Designing a minibinder against a Subtercola nucleoside hydrolase

The target is the nucleoside hydrolase from Subtercola sp. Z020.

Target sequence: MHGADGLGGIDLPQSIRSAVQMGAVEMLRTQLLASPEPVTIIALAPQTNLALLLRSHPEVAEKIERVLFMGGSASVGNATPTAEFNVWHDPEAAAIVLDSGIRSFMYGLDVFNQVAVPIERTELLQASGSRAGRVAGSLLAHRIGMGPGREPVYTGLIGDAGAVCALVDPGALRVERLPVFVELAGASRGQTVVDRRRFPGEDAVHGLHAAVGVTDVALDVDVERYVELFLDTIALLD

Starting binder sequence: RRRIIVLISSSSSDDESFFPLDDDDDDRELFKDLLLGLLSELDDDFDPTFSSSDDDGEYYEYNSPNGNTVVIILPRRRR

Here is the predicted structure of the unmutated complex.
């Protein structure tokens, strides 16, 4: 039998659990329980605190309308060949959230890696008279990927800001409701296994462990639409 | 009516997040301003303004006249 909690059977002393984690968990619990309406959570980082909350206070789950998270991939990883950074850093937490029964929306690398600001727009931001423009331009200029010769190249990805765009303008996305589970072991640890098959497999015949439910998975994006939303918003910040 | 909680935790990777989690006050302010600016596109009446924060700069609450609320939870700054 596995351990009694979602921490892999390890029961950590309270003093080792950081004050930051316990503070964030209590803030979440308080905000969720006080809300008269179900809450949308946007998770822009590893889901450790949300998973801890769901394990220690499962009654909050009914207060959560959905979790829109930046993380995962239906294709390639970035932290490892198969695992995306936020899921890689706490795959057990991602599994807990995906398996919780709460409706999840995955803004993964499949769209994250597409939403790029053209370099000339970034250069204009770096020269902007506004502080917001210059800070945003500097952050974008440091968006570097790996070129064919392993050289650093500008990507201009807006990053997890795209997950916020996904909440406010979901019409720019192609979204499919798909089974997703998190691989917890081996070479593909941290992979979000997204089942994109169009036909039944042999899962039932083999009794395979599969996803508990379905997840909204963003698979494509109108890039220009999100870039303009992002840049127009920065321009209004002055 | 909407209530939105945005969760950001400490991350050691600058290259993956547009909303950096380090101790740079300018970056954290840009993040809050940008996040609120984007969320104002939810509908015509979604116009949250600052309401309160905690002493440690980890919690920010913004309310709109129509009852919409955004809560931003940031990691505690490291020294």
């Amino acid at each position: 039998m596995h351990g009694a909690d979602g921490l892999g059977g390890i029961d950590l002393p309270q003093s080792i659990r950081s004050a930051v984690q316990m503070g964030a968990v209590e803030m979440l619990r308080t905000q969720l329980l006080a809300s008269p309406e179900p809450v949308t959570i946007i998770a822009l980082a590893p889901q450790t605190n949300l998973a801890l909350l769901l394990r220690s206070h499962p009654e909050v789950a009914e207060k959560i309308e959905r979790v829109l998270f930046m993380g995962g991939s239906a294709s390639v990883g970035n932290a490892t060949p198969t695992a995306e950074f936020n899921v890689w850093h706490d795959p057990e937490a991602a599994a807990i959230v995906l398996d919780s029964g709460i409706r999840s929306f995955m803004y993964g690398l499949d769209v994250f890696n597409q939403v790029a600001v053209p370099i000339e727009r970034t250069e204009l931001l770096q020269a902007s008279g506004s502080r917001a423009g210059r800070v945003a331009g500097s952050l974008l200029a440091h968006r570097i990927g790996m070129g064919p010769g392993r050289e650093p190249v500008y990507t201009g990805l807006i990053g997890d800001a795209g997950a916020v765009c996904a909440l406010v303008d979901p019409g720019a996305l192609r979204v499919e409701r798909l089974p997703v589970f998190v691989e917890l072991a081996g070479a593909s640890r941290g992979q979000t296994v997204v089942d994109r098959r169009r036909f039944p497999g042999e899962d039932a015949v083999h009794g395979l462990h599969a996803a508990v439910g379905v997840t909204d998975v963003a698979l494509d994006v109108d890039v220009e639409r999100y870039v303009e939303l992002f840049l127009d918003t920065i321009a209004l910040l002055d | 009516r909407r209530r939105i909680i945005v969760l950001i935790s400490s991350s050691s990777s600058d290259d993956e997040s547009f909303f950096p989690l380090d101790d740079d006050d300018d970056d954290r302010e840009l993040f809050k301003d940008l996040l609120l600016g984007l969320l104002s596109e939810l509908d015509d009446d979604f116009d949250p303004t600052f309401s309160s924060s905690d002493d440690d700069g980890e919690y920010y609450e913004y309310n709109s006249p129509n009852g919409n609320t955004v809560v931003i939870i940031l990691p505690r700054r490291r020294r």

All structures and binding effects here are computed predictions that only experiments could confirm.

Where does the variant with F18D and E41K land relative to the starting binder, our first baseline?

Prediction: On par, so the baseline stays. In a binder loop, F18 lies against target A136, L139, L140, R143 and F230. D18 trades that packing for a salt bridge to R143 and a hydrogen bond to the backbone of target D160, uncomfortably near its negative charge. In the binder's helix, K41 keeps target L229 but loses V168. Gains and losses may cancel.

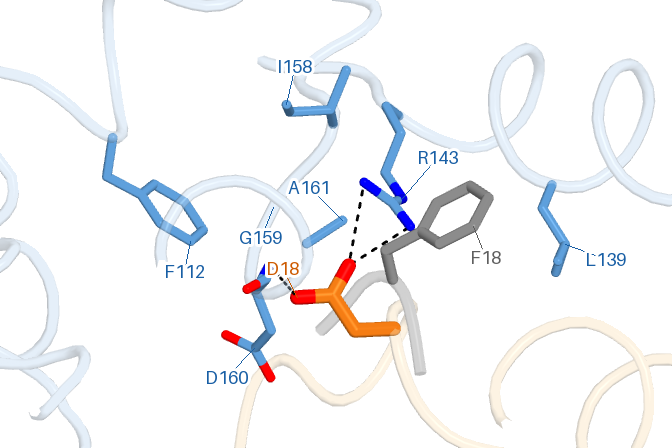
F18D near target R143 and D160, with the old side chain gray, the new one orange and target residues blue. These views use one predicted model apiece and draw its polar contacts as dashes; only those that persist from model to model count as bonds in the text.

Would S9E with F18M leave the binder holding the target any differently?

Prediction: Yes, more strongly, and this becomes the baseline. Loop residue S9 only grazes the target, whereas the longer E9 hydrogen-bonds to target N49. Flexible, nonpolar M18 keeps target L139, R143 and F230 and reaches I158, giving up A136 and L140. Either swap could be responsible.

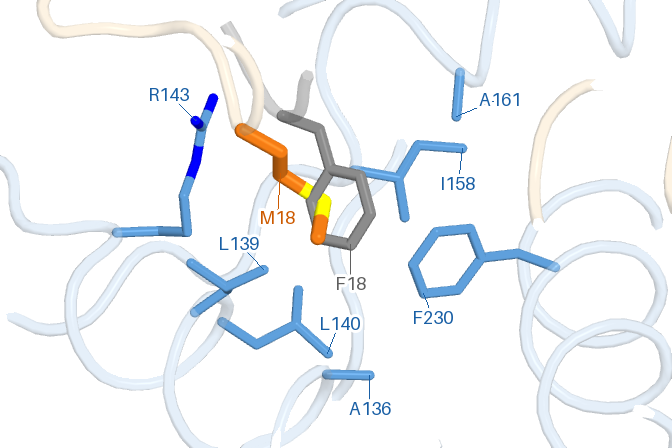
F18M among target L139, R143, I158 and F230.

What's the verdict on E9D?

Prediction: Unfavourable, with weaker binding. D9 still hydrogen-bonds to target N49 but no longer rests against it. The charge is the same, so glutamate's extra carbon of reach probably matters.

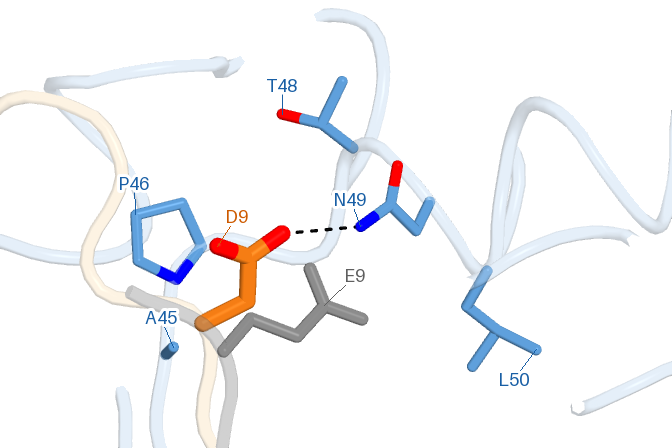
E9D beside target P46 and N49.

What do L35Q and Y59R together do to affinity?

Prediction: They lower it sharply. On a binder strand, Y59 covers target M27 and Q31 and hydrogen-bonds to Q31, while R59 keeps only M27. In the helix, Q35 puts a polar amide near the target's nonpolar A161 and V164. Both changes are plausible costs.

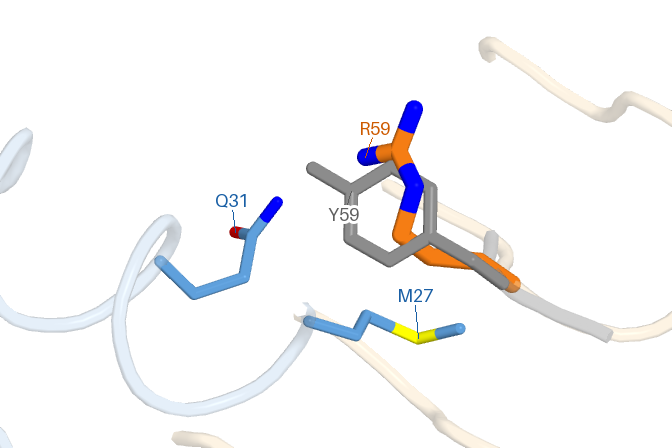
Y59R beside target M27 and Q31.

Does D14N improve binding, or is it a liability?

Prediction: It's a serious liability. Loop residue D14 touches target F85 and sits near the like charge of target D160, so removing its charge might seem helpful. Yet N14 makes no lasting contact. Losing F85 may contribute, but hardly explains so large a drop.

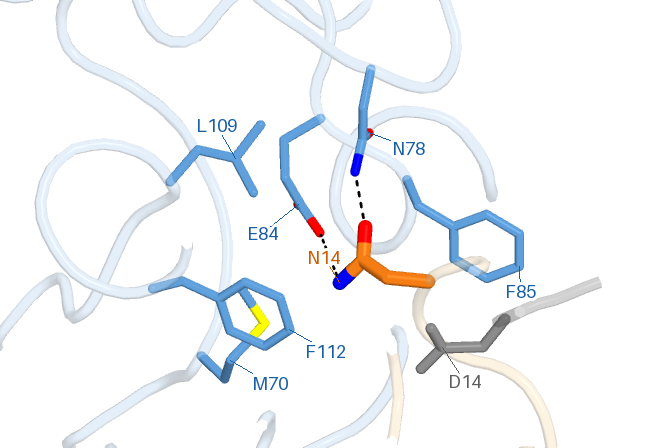
D14N near target E84 and F85, with the old binder laid onto the new pose.

How would binding shift if the binder took on R3Q?

Prediction: It would probably not shift, and the baseline keeps R3. This position in the binder's first strand pairs with the backbone of target T40 either way. Q3 exchanges a hydrogen bond to target Q31 for contact with E37, apparently an even trade.

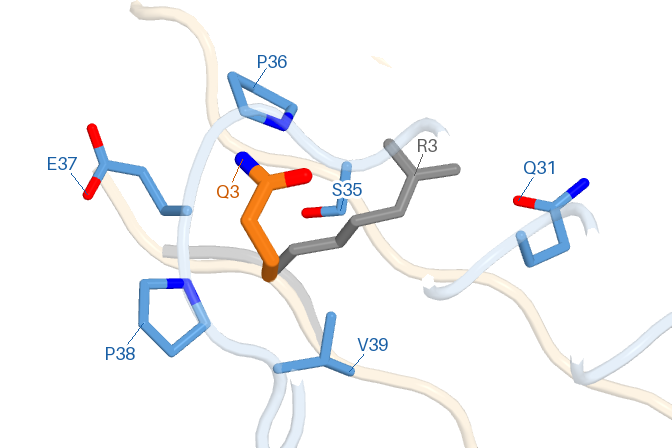
R3Q near target Q31, E37 and V39.

Where does the D25P variant land relative to the baseline?

Prediction: Below it. Neither residue stays in touch with the target, so contacts offer no explanation. Proline restricts the backbone and lacks an amide hydrogen, which may disturb the binder's helix here.

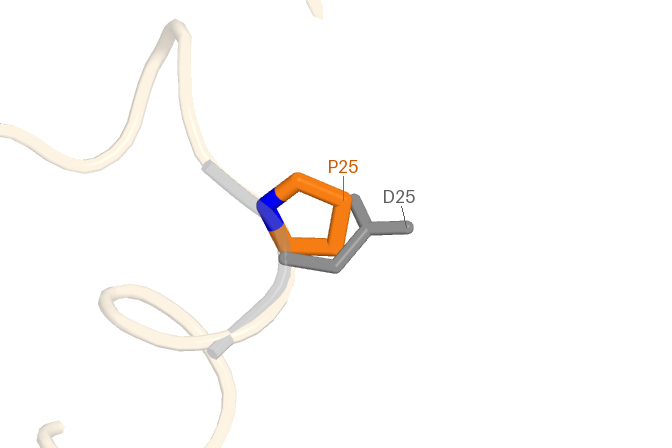
D25P, with no target residue close enough to draw.

Would D27A with L35V make the binder hold on any differently?

Prediction: Yes, more strongly, and both helix swaps join the baseline. A27 lies against target L139 as D27 did, and V35, like L35, only brushes target V164. Elsewhere, binder D26 gains target V135 and binder F31 gains target L44. Removing a charge beside leucine, or trimming position 35, may let the helix settle better.

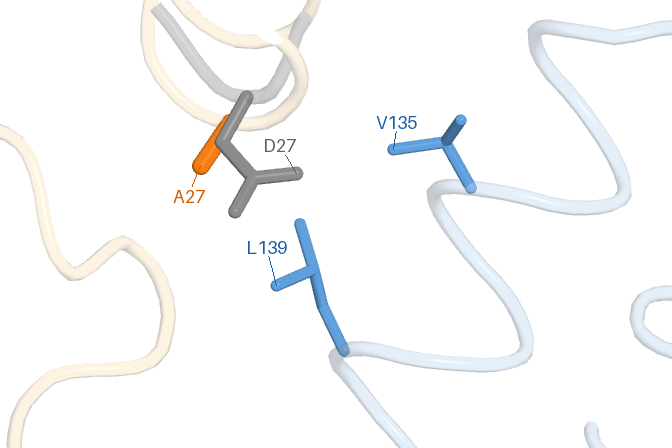
D27A beside target V135 and L139.

What's the verdict on L39Y with E61K?

Prediction: Unfavourable, as binding weakens. Helix residue L39 sits against target V164, but Y39 loses that contact and only skims V168, perhaps because its ring is too bulky. Binder strand position 61 remains at the fringe of target Q31, though its charge reversal could also matter.

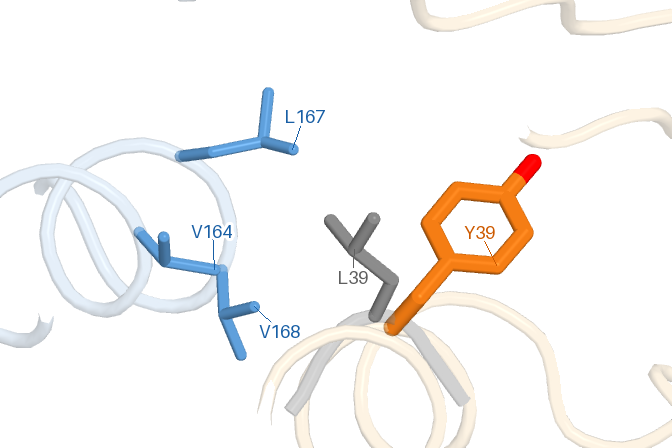
L39Y near target V164, L167 and V168.

What do E9Q and L38F do to affinity?

Prediction: They lower it. Q9 loses the hydrogen bond to target N49. In the helix, F38 adds target A161 and F230 to leucine's contacts, but binder L34 loses F230 and binder E41 loses target L229. The missing bond, crowding by the ring, or both could outweigh the added packing.

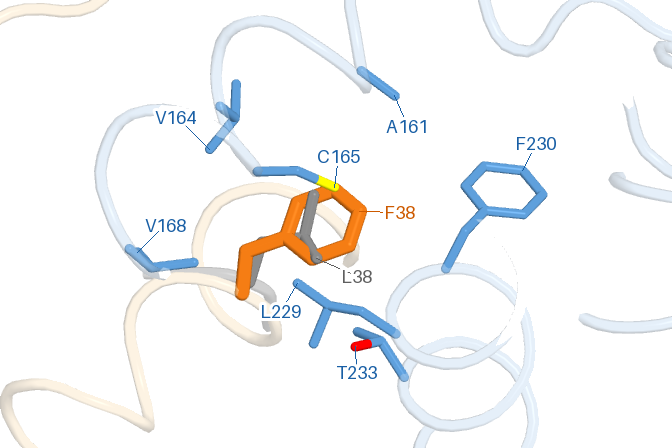
L38F among target A161, V164, L229 and F230.

Does F31H with D56A improve binding, or is the pair a liability?

Prediction: It's a major liability. Helix residue F31 leans on target L44, which the smaller, more polar H31 scarcely reaches. Loop residue A56 makes firmer contact with target G23. Lost hydrophobic packing is a plausible cause, although neither swap is tested alone.

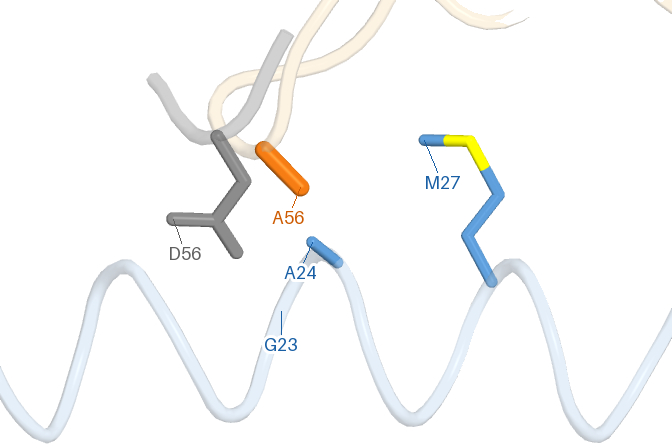
D56A near target G23, A24 and M27, with the old binder laid onto the new pose.

How would binding shift if the present baseline took on R3Q?

Prediction: It would probably strengthen, and Q3 is carried forward. It again drops the hydrogen bond to target Q31, but now touches P36 as well as E37 and V39. Binder R1 also gains P36, and binder I5 gains target Q31 and L32, suggesting a better seated strand. The same swap was neutral before D27A and L35V, so its value appears to depend on the rest of the binder.

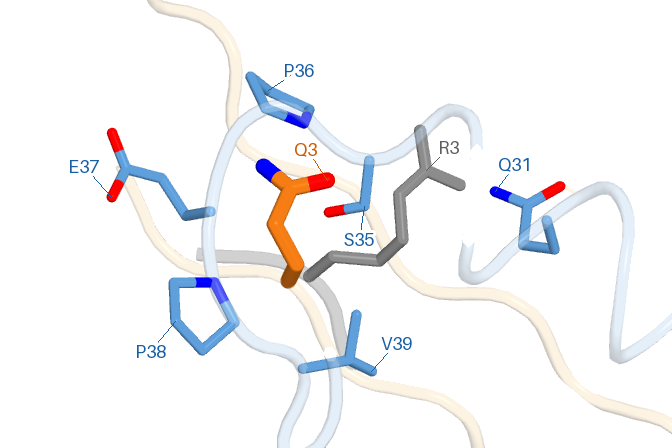
R3Q near target P36, E37 and V39.

Where does the variant with D14N and D33R land?

Prediction: On par with the baseline, so neither is kept. This time D14 has no lasting contact, and it is N14 that touches target F85. In the helix, R33 adds a hydrogen bond to the backbone of target L237. That may offset a cost from N14, or the loop may now tolerate asparagine.

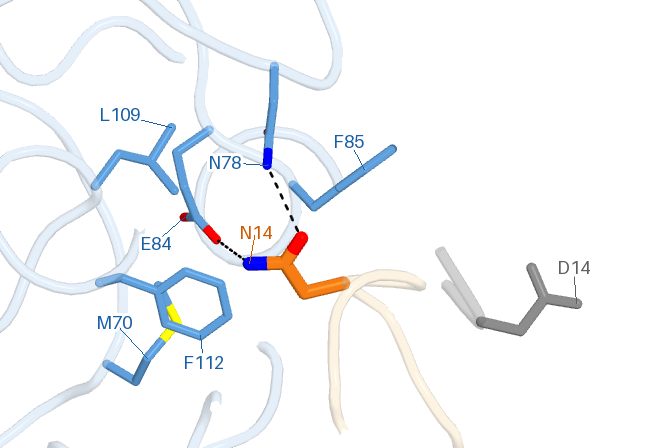
D14N near target N78 and F85, with the old binder laid onto the new pose.

Would E9I change how the binder holds the target?

Prediction: Yes, it would bind more weakly. I9 touches target A24, but its side chain cannot hydrogen-bond to N49. Binder R1 and Q3 also slip off target P36. Nonpolar contact seems a poor substitute for glutamate's bond.

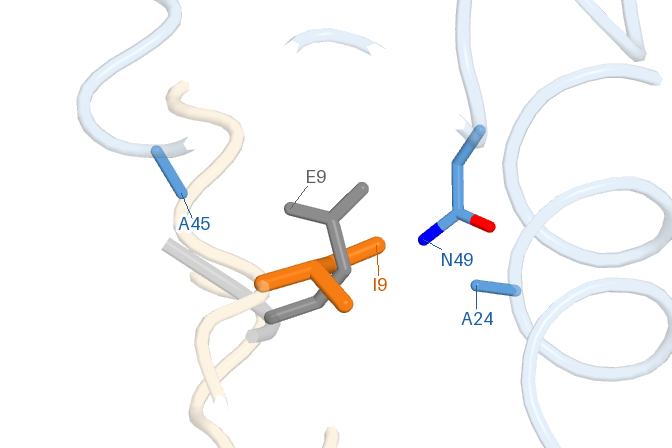
E9I near target A24, A45 and N49.

What's the verdict on E16N?

Prediction: Neutral, with binding about unchanged, so E16 stays. In the loop, N16 hydrogen-bonds to target N78 and E84 and touches F112, but loses the backbone hydrogen bond to target R143. The new contacts may simply repay that loss.

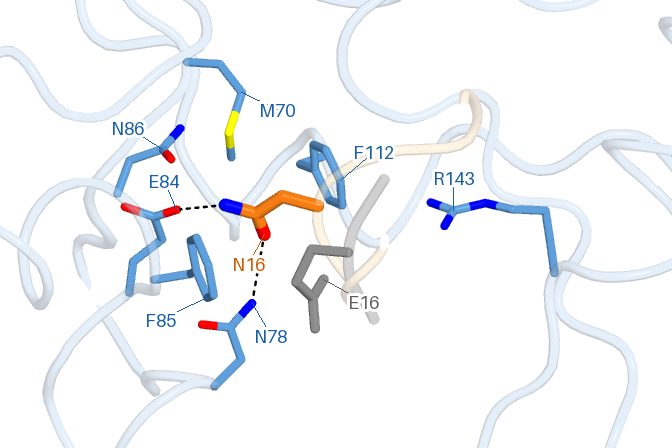
E16N among target N78, E84, F112 and R143.

What does S17V do to affinity?

Prediction: It leaves it much the same, and the swap is set aside. This loop position bonds to target R143 through its backbone, which valine can do as well as serine. Binder E16 loses its own bond to R143 without evident cost.

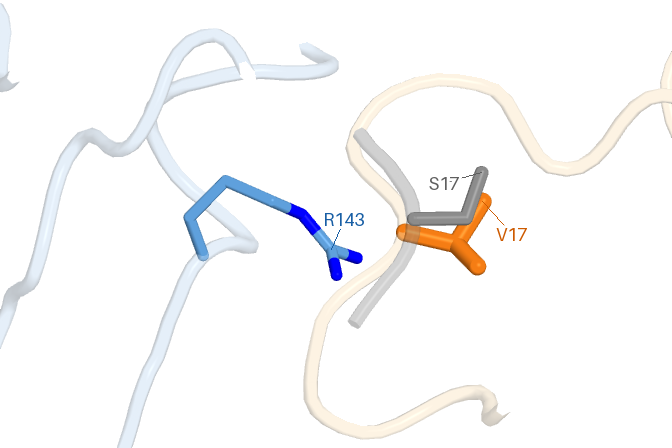
S17V beside target R143.

Does Q3W with F19M improve binding, or is the pair a liability?

Prediction: It's a liability. W3 keeps the strand pairing but exchanges target E37 for S35. Binder R1 loses target P36 and its salt bridge with E37, and binder I5 loses target Q31. Loop residue M19 retains target L139, so disruption by the bulky tryptophan seems likelier, though this is unproven.

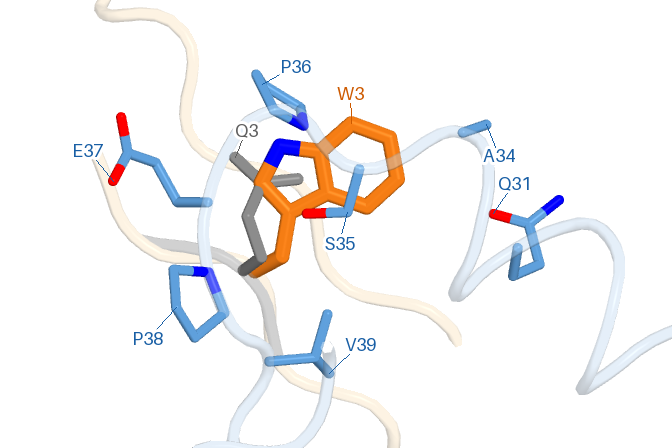
Q3W near target S35, P36, E37 and V39.

How would binding shift if the binder took on T69R?

Prediction: It would likely weaken. Strand residue T69 hardly reaches target Q31, whereas R69 hydrogen-bonds to it. Meanwhile binder I5 loses its contact with Q31, so the new bond may displace more useful packing.

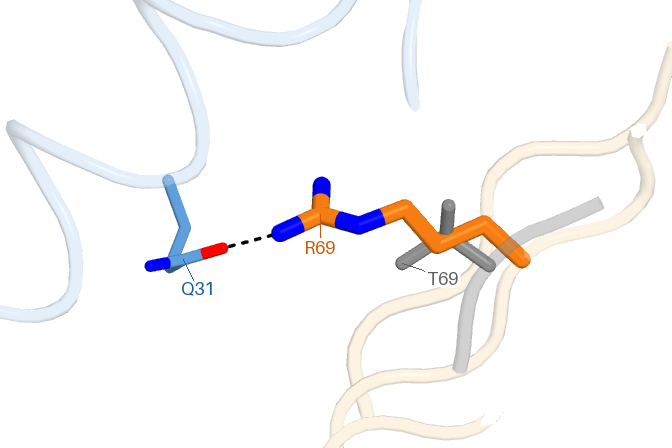
T69R beside target Q31.

The best design carries R3Q, S9E, F18M, D27A and L35V. It is predicted to bind far better than the start, with a confidently modelled interface.

Final binder sequence: RRQIIVLIESSSSDDESMFPLDDDDDARELFKDLVLGLLSELDDDFDPTFSSSDDDGEYYEYNSPNGNTVVIILPRRRR

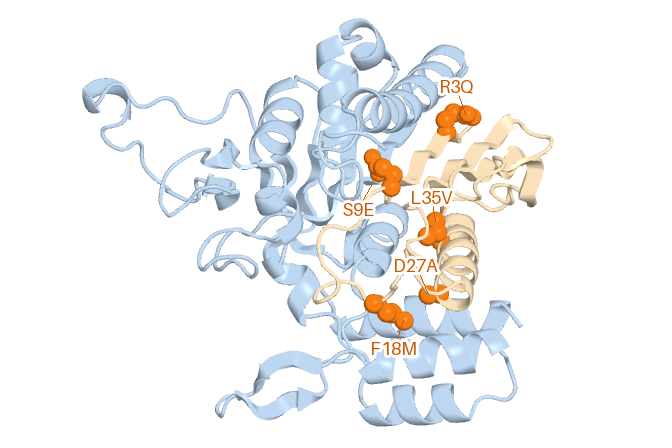
The whole final complex, target pale blue and binder pale orange, with side chains that differ from the start as orange spheres.

So what does this target want? The predictions favour a binder strand whose positions 3, 5 and 7 pair with the backbone of target T40, I42 and L44, with nonpolar I5 and L7 against target L28. Glutamine suits position 3 once the helix carries A27 and V35. They also favour a hydrophobic helix face, with binder A27 on target L139, L30 on V135, F31 on L44, L34 on F230, L38 and L39 on V164, and L42 on V168.

In the binder's loops, glutamate is the best residue tried at position 9, where it reaches target N49. Methionine fits at 18, between target L139 and F230, and the backbone of positions 15 to 17 holds target R143, with some freedom in the side chains at 16 and 17. Binder Y59 supplies both a ring and a hydrogen bond at target M27 and Q31.

The predictions argue against shortening E9 or removing its charge, proline at 25, arginine at 69 and, in at least one setting, asparagine at 14. Less certainly, since these swaps come in pairs, they discourage large rings at 3, 38 and 39, polar residues at 31 and 35, and arginine at 59. Above all, they favour new contacts that leave the neighbouring packing intact.